# Fitting a nanobody to an Hpt domain

The target is an Hpt domain-containing protein from Desulfobacterales, possibly just one domain of it: MPMNLSNMAEKLGLDVKECEEILNLFIDTTVSDLDTLGRGIQDEDASLVVQSSHSIKGASANLGFQEISSAARGIEMKARQGILAGAREAADVIRHQLESLKEVRNP

The starting binder is a nanobody: QVQLQESGGGLVQAGGSLRLSCVASGRSISTDIMVWFRQAPGKERKFVAAILNGGTNYAESVKGRFTISRDNAKNTVHLQMNSLKPEDTAVYYCHSIRAGGSDHYWGKGTQVTVSS

The site is mostly helical. The target's Ile22, Leu25, Phe26, Ala59 and Leu63 offer hydrophobic surface, with the acidic Glu18 and Glu21 to one side and Lys11, Leu12, Leu14 and Asn62 around the rim. Residues are numbered sequentially along each chain, not by an antibody scheme. All structures and binding effects here are model predictions, and experiments might show otherwise.

At the start, the binder's Ile33 in CDR1 and Leu52 in CDR2 cover the hydrophobic patch. Its CDR3 backbone hydrogen-bonds to the target's Ala61 and Asn62, and its framework Arg45 forms a salt bridge with the target's Glu18. Each round mutates the working design, meaning the best so far, and is compared with it.

## The CDR2 loop

What happens in round 1, when glycine 55 in CDR2 changes to asparagine?

Prediction: affinity is about the same. The glycine only grazes the target's Leu25 and Thr29, whereas asparagine rests against Thr29 and hydrogen-bonds to it. A bond at the rim may gain little over bonding with water. The starting sequence remains the working design.

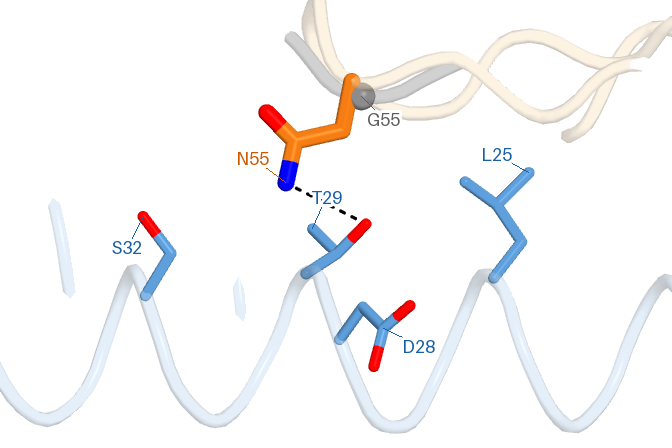
Glycine 55 to asparagine near the target's Leu25 and Thr29, with the old side chain gray, the new one orange and target residues blue. Each close-up shows one of several predicted models, with close polar atoms joined by dashes; only those that persist from model to model count as bonds in the text.

How does round 2 fare, with asparagine 53 to tyrosine in CDR2 and glycine 101 to methionine in CDR3?

Prediction: it scores below the working design. Tyrosine lies against the target's Ser55 and Gly58 but gives up asparagine's hydrogen bond to the Ser55 backbone. Methionine finds no steady partner, and the binder's Gly100 loses its backbone bonds to the target's Ala61 and Asn62. Either mutation could be responsible, and neither is kept.

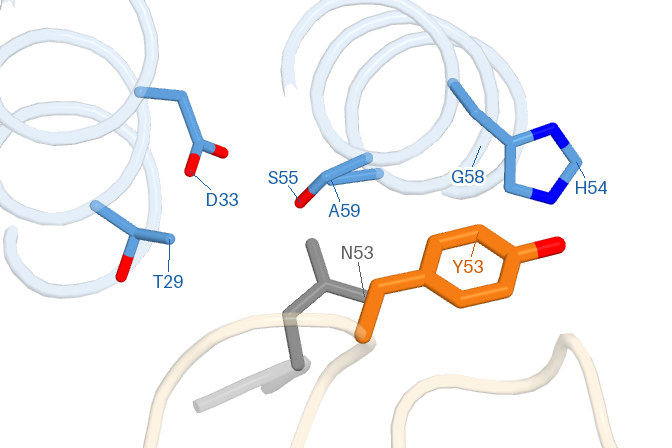
Asparagine 53 to tyrosine beside the target's Ser55, Gly58 and Ala59.

What of round 3, with asparagine 53 to aspartate and glycine 55 to histidine?

Prediction: affinity is essentially unchanged. Aspartate hydrogen-bonds to the target's Ser55 but brings a negative charge close to the target's Asp33. Histidine reaches the target's Thr29 and bonds to its Ser32. Gains and repulsion may cancel, and the working design stands.

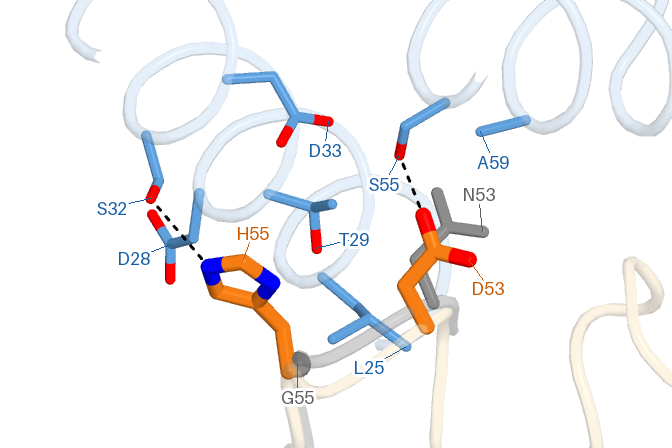
Asparagine 53 to aspartate and glycine 55 to histidine near the target's Thr29, Ser32, Asp33 and Ser55.

What does alanine 50 to isoleucine, at the base of CDR2, do in round 4?

Prediction: affinity falls. Alanine just brushes the target's Ile22 and Leu25. Isoleucine presses against Ile22, but the binder's Ile33 loses that same contact, and its Leu52 and Asn57 also give up contacts. The added bulk seems to crowd its neighbours, and alanine stays.

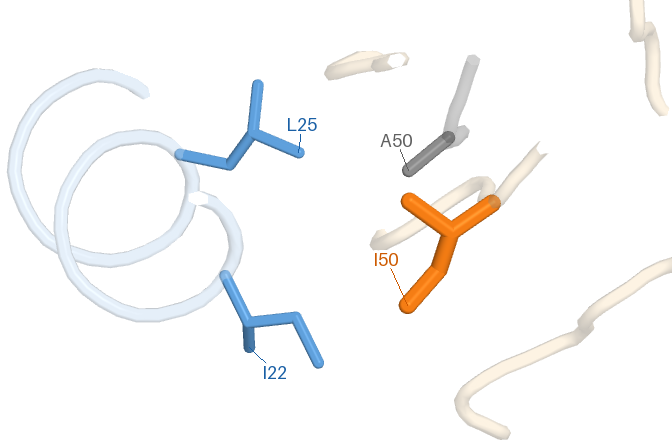
Alanine 50 to isoleucine facing the target's Ile22 and Leu25.

## CDR1 and the CDR3 turn

Round 5 pairs isoleucine 33 to lysine in CDR1 with glycine 100 to phenylalanine in CDR3. What follows?

Prediction: the design is far inferior by the score and is dropped. No reliable pose emerges, so the new contacts are unknown. Lysine would put a charge where isoleucine meets the target's Ile22, Asn62 and Leu63. Phenylalanine might distort the backbone that bonds to the target's Ala61 and Asn62. Either is a plausible cause.

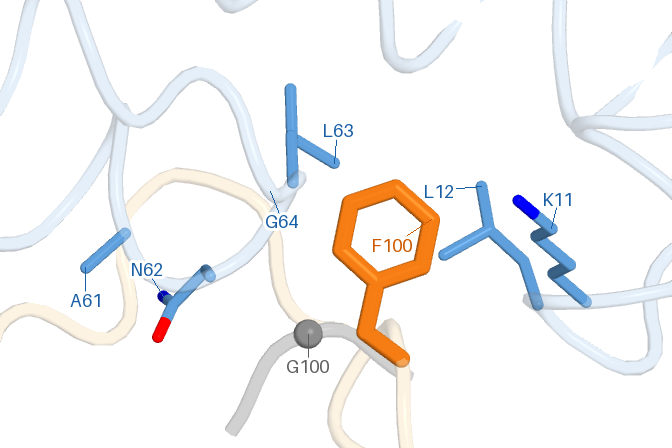
Glycine 100 to phenylalanine near the target's Ala61, Asn62 and Leu63.

And round 6, with isoleucine 33 to threonine and alanine 99 to serine in CDR3?

Prediction: it scores level with the working design, which stays. Threonine holds on to the target's Ile22 but not Asn62 or Leu63, and serine lacks alanine's backbone bond to Asn62. The contacts do not explain why these losses cost so little, though threonine does share isoleucine's branching next to the backbone.

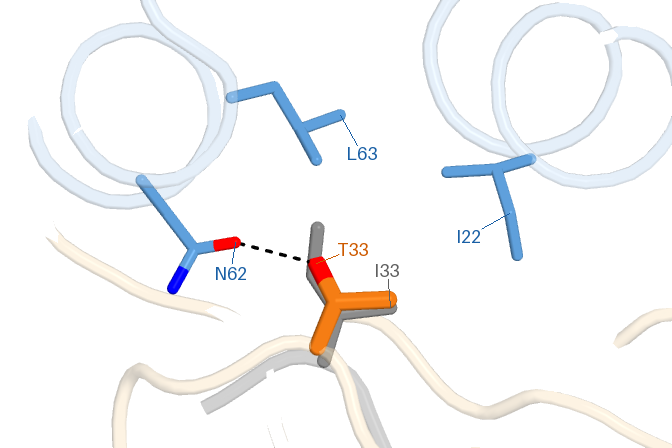
Isoleucine 33 to threonine beside the target's Ile22, Asn62 and Leu63.

## The flanks of CDR2 and CDR3

What comes of round 7, with alanine 50 to tyrosine and arginine 98 to histidine in CDR3?

Prediction: affinity is much lower, and both are discarded. Tyrosine spreads over the target's Glu21, Ile22 and Leu25 and bonds to the helix backbone, while position 98 stays marginal to the target's Asn62. However, the binder's Phe37 and Arg45 both lose the target's Glu18. The large ring may be wedging the framework away, though it is not tested alone.

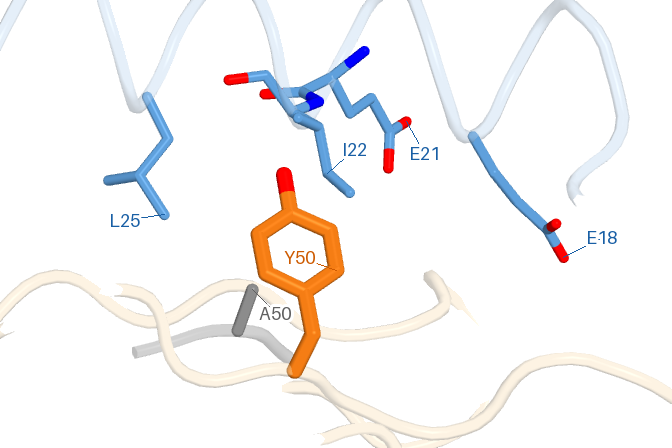
Alanine 50 to tyrosine among the target's Glu18, Glu21, Ile22 and Leu25.

How does threonine 56 to serine in CDR2 compare in round 8?

Prediction: affinity holds steady. Both residues merely skim the target's Leu25, so the missing methyl group probably had little to do. The working design is unchanged.

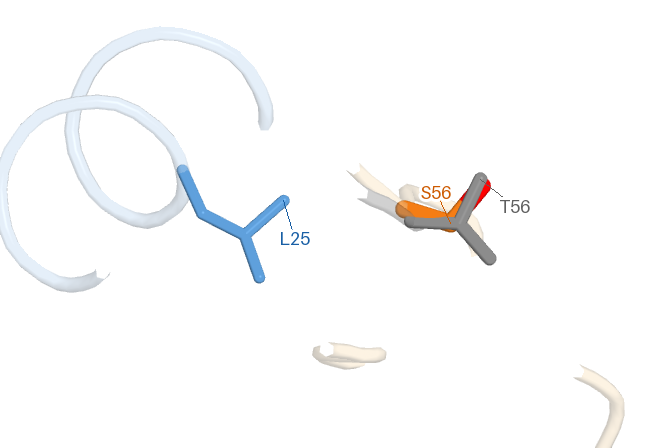
Threonine 56 to serine near the target's Leu25.

What about round 9, with isoleucine 51 to valine in CDR2 and isoleucine 97 to histidine in CDR3?

Prediction: it scores far below the working design and is set aside. Position 51 hardly meets the target in either form. Histidine makes firmer contact with the target's Lys11 and Leu12 than isoleucine did, while the binder's Leu52 slips off the target's Thr29. These contacts do not account for so large a drop. The isoleucines may help support the binder's own loops.

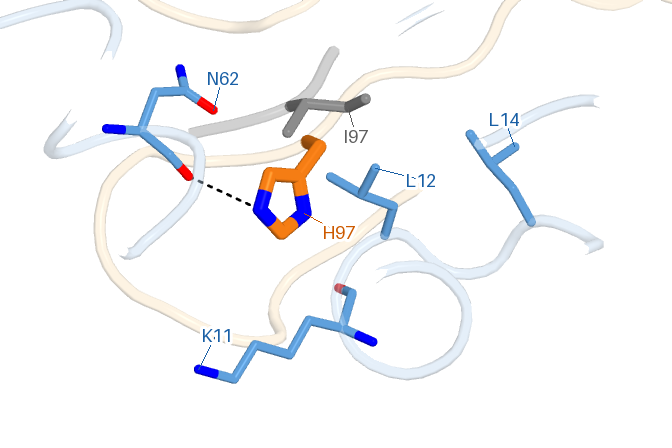
Isoleucine 97 to histidine near the target's Lys11, Leu12, Leu14 and Asn62.

What is the effect of alanine 50 to lysine in round 10?

Prediction: affinity falls sharply, and the complex cannot be modelled with confidence. Although the target's Glu18 and Glu21 are nearby, alanine faces its hydrophobic Ile22 and Leu25, a poor setting for a long, charged side chain. All three larger replacements have fared badly, suggesting limited room. Alanine is retained.

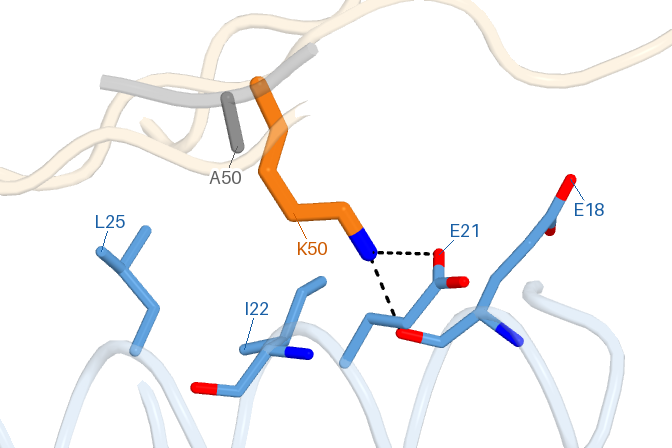
Alanine 50 to lysine near the target's Glu18, Glu21, Ile22 and Leu25.

Round 11 brings leucine 52 to histidine and arginine 98 to serine. How does it rank?

Prediction: it is inferior by the score and is not kept. Leucine spans the target's Leu25, Phe26, Thr29 and Ala59. Histidine keeps only Ala59, adding a bond to its backbone, and the binder's Asn57 loses its bonds to the target's Glu21. Position 98 remains peripheral. Uncovering the hydrophobic patch is a likely cost, although serine may contribute.

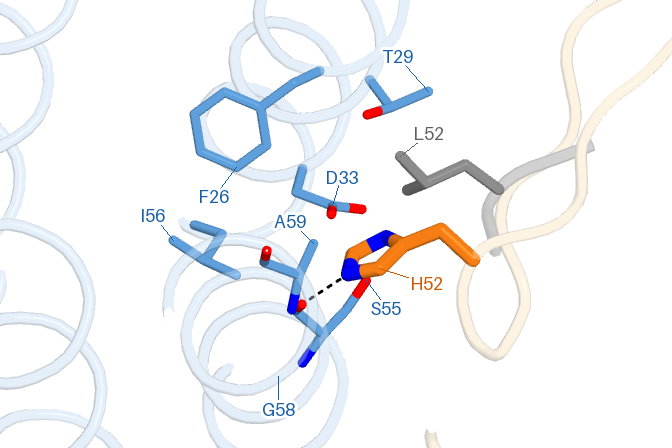
Leucine 52 to histidine beside the target's Phe26, Thr29 and Ala59.

What happens with leucine 52 to tryptophan in round 12?

Prediction: affinity is far lower. Tryptophan reaches the target's Leu25 and Ala59 but not Phe26 or Thr29, and the whole pose shifts. The binder's Thr31 and Asn53 lose their hydrogen bonds to the target's Asn62 and Ser55. The rigid ring system appears too large for this spot, so leucine stays.

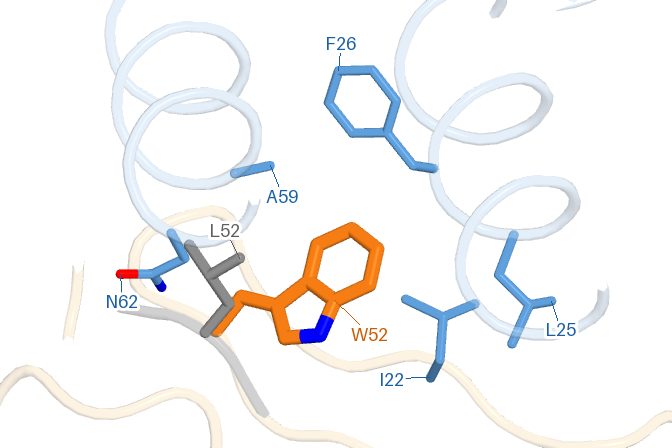
Leucine 52 to tryptophan near the target's Leu25, Phe26 and Ala59, with the old binder laid onto the new pose.

## The rim of the site

What does asparagine 57 to alanine in CDR2 do in round 13?

Prediction: affinity is about where it was. Asparagine bonds to the side chain and backbone of the target's Glu21 and leans on its Leu25, while alanine scarcely reaches either. Those bonds seem worth little, or small gains elsewhere offset them. The working design stays.

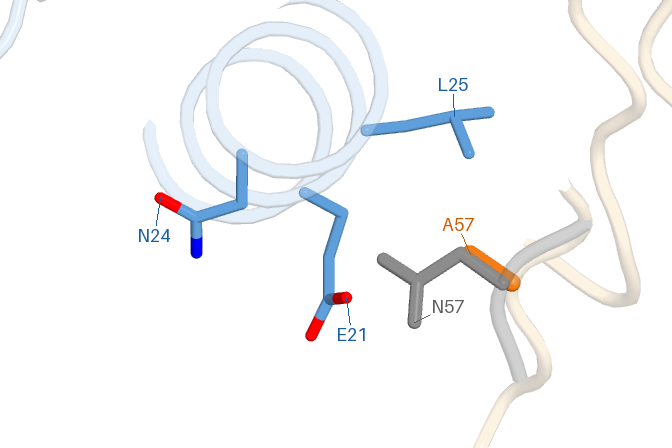
Asparagine 57 to alanine beside the target's Glu21, Asn24 and Leu25.

How does histidine 104 to glutamine in CDR3 turn out in round 14?

Prediction: affinity rises. Glutamine preserves histidine's contact with the target's Leu12 and adds hydrogen bonds to the backbone of Lys11 and Leu12. Its flexible amide probably suits exposed backbone near the end of a helix better than a ring does. This becomes the working design.

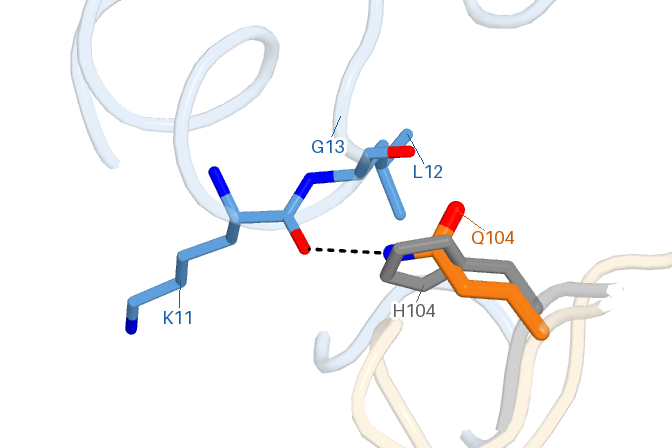
Histidine 104 to glutamine beside the target's Lys11, Leu12 and Gly13.

What follows in round 15, from asparagine 57 to arginine and arginine 98 to lysine?

Prediction: it scores above the working design, and both mutations are carried forward. Arg57 lies along the target's Glu21, Asn24 and Leu25, replacing neutral hydrogen bonds with a salt bridge to Glu21. Lysine, like the arginine it replaces, only skirts the target's Asn62, and the binder's Ala99 loses its bond there. The salt bridge is the likelier source of the gain, but this round cannot separate the mutations.

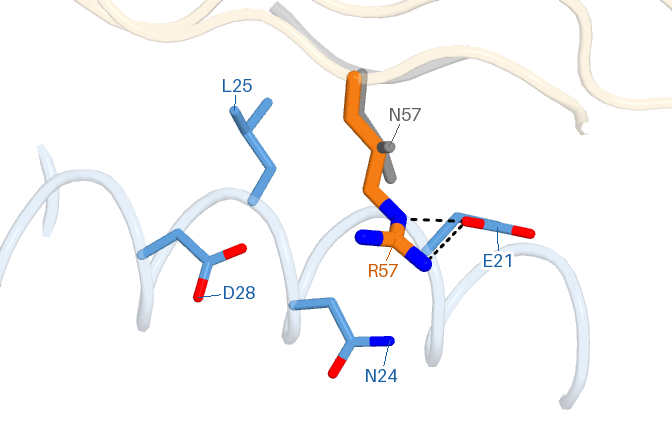
Asparagine 57 to arginine near the target's Glu21, Asn24, Leu25 and Asp28.

## The hydrophobic patch and its borders

What do isoleucine 33 to leucine and glutamine 104 to asparagine do in round 16?

Prediction: affinity falls a long way, and neither is kept. Leucine meets the target's Ile22 instead of Asn62 and Leu63. Asparagine, one carbon shorter than glutamine, loses the backbone bond to the target's Leu12 and nearly all contact with it. Both shape and reach may matter here.

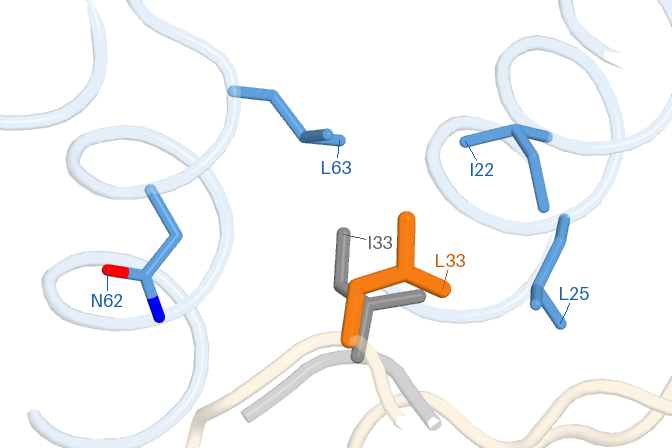
Isoleucine 33 to leucine among the target's Ile22, Leu25, Asn62 and Leu63.

How does round 17 compare, with isoleucine 33 to phenylalanine and isoleucine 51 to leucine?

Prediction: it is inferior by the score and is dropped. Phenylalanine touches the target's Ile22, Leu25, Phe26 and Leu63 but leaves Asn62, while position 51 stays at the margin. The broader contact does not explain the decline. The ring may fit with strain, or leucine may unsettle CDR2.

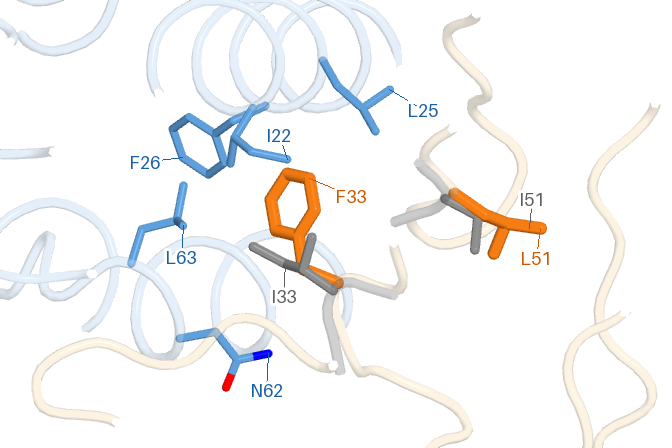
Isoleucine 33 to phenylalanine and isoleucine 51 to leucine near the target's Ile22, Leu25, Phe26 and Leu63.

What results in round 18, from leucine 52 to methionine and alanine 99 to aspartate?

Prediction: affinity is higher, and the pair enters the working design. Methionine covers the target's Leu25, Phe26 and Ala59 just as leucine did, and its flexibility may allow a fit that histidine and tryptophan could not manage. With aspartate, position 99 regains its backbone bond to the target's Asn62. Neither mutation can be credited alone.

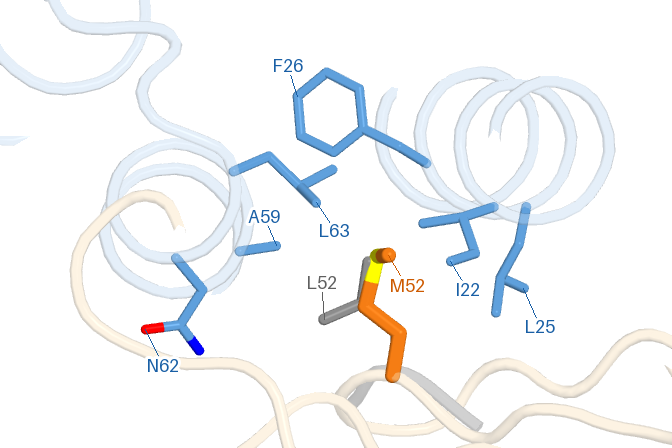
Leucine 52 to methionine against the target's Leu25, Phe26 and Ala59.

What does arginine 57 to valine do in round 19?

Prediction: it scores far below the working design, so arginine stays. Valine keeps the target's Leu25 but loses Asn24 and the Glu21 salt bridge. The binder's Lys98 and Gly101 also let go of the target's Asn62. Since alanine could replace asparagine at little cost, arginine seems to supply something asparagine never did, probably charge and reach.

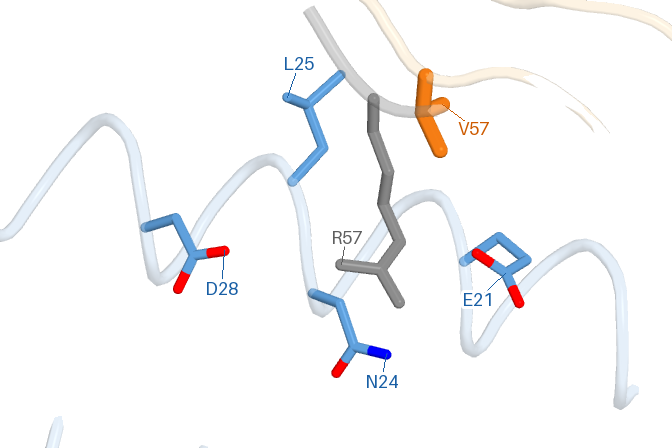
Arginine 57 to valine near the target's Glu21, Asn24 and Leu25.

## The assembled interface

The best design overall comes from round 18: QVQLQESGGGLVQAGGSLRLSCVASGRSISTDIMVWFRQAPGKERKFVAAIMNGGTRYAESVKGRFTISRDNAKNTVHLQMNSLKPEDTAVYYCHSIKDGGSDQYWGKGTQVTVSS

It differs from the start by Met52, Arg57, Lys98, Asp99 and Gln104. It is predicted to bind far better, and its modelled interface is confident.

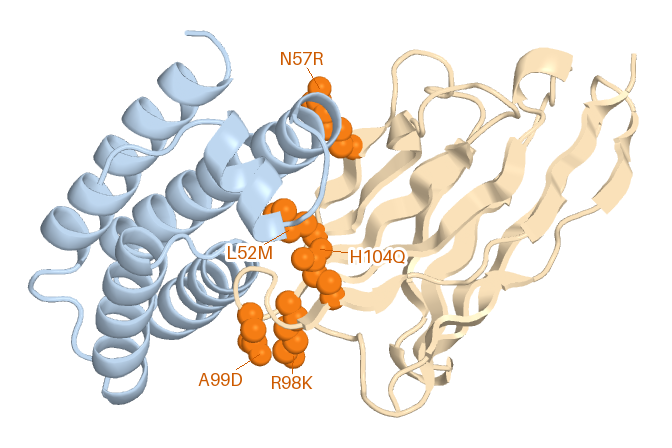
The final complex, with the target pale blue, the binder pale orange and side chains that differ from the start as orange spheres.

## What this target wants

At the centre, the predictions favor a moderately sized, flexible hydrophobic residue at binder position 52, methionine or leucine, over the target's Leu25, Phe26 and Ala59. They favor a small residue at position 50 and isoleucine at 33, where threonine also appears tolerated.

Around the rim, they favor positive charge facing the target's glutamates, with the binder's Arg45 at Glu18 and Arg57 at Glu21. Glutamine at 104 has the length to bond to the target's backbone at Leu12. The binder's Thr31 and residues 99 to 101 hold the target's Asn62 through their backbones, Asn53 bonds to the target's Ser55, and the framework aromatics Phe37, Phe47 and Trp106 cover the target's Leu14, Glu18 and Glu21.

The predictions argue against bulk or charge at binder position 50, rings at 52 and valine in place of Arg57. Less certainly, because the mutations came in pairs, they discourage replacing Gly100, Gly101, Ile51 or Ile97, putting lysine, leucine or phenylalanine at 33, and shortening Gln104. An added contact often fails to raise predicted affinity, especially when it displaces others.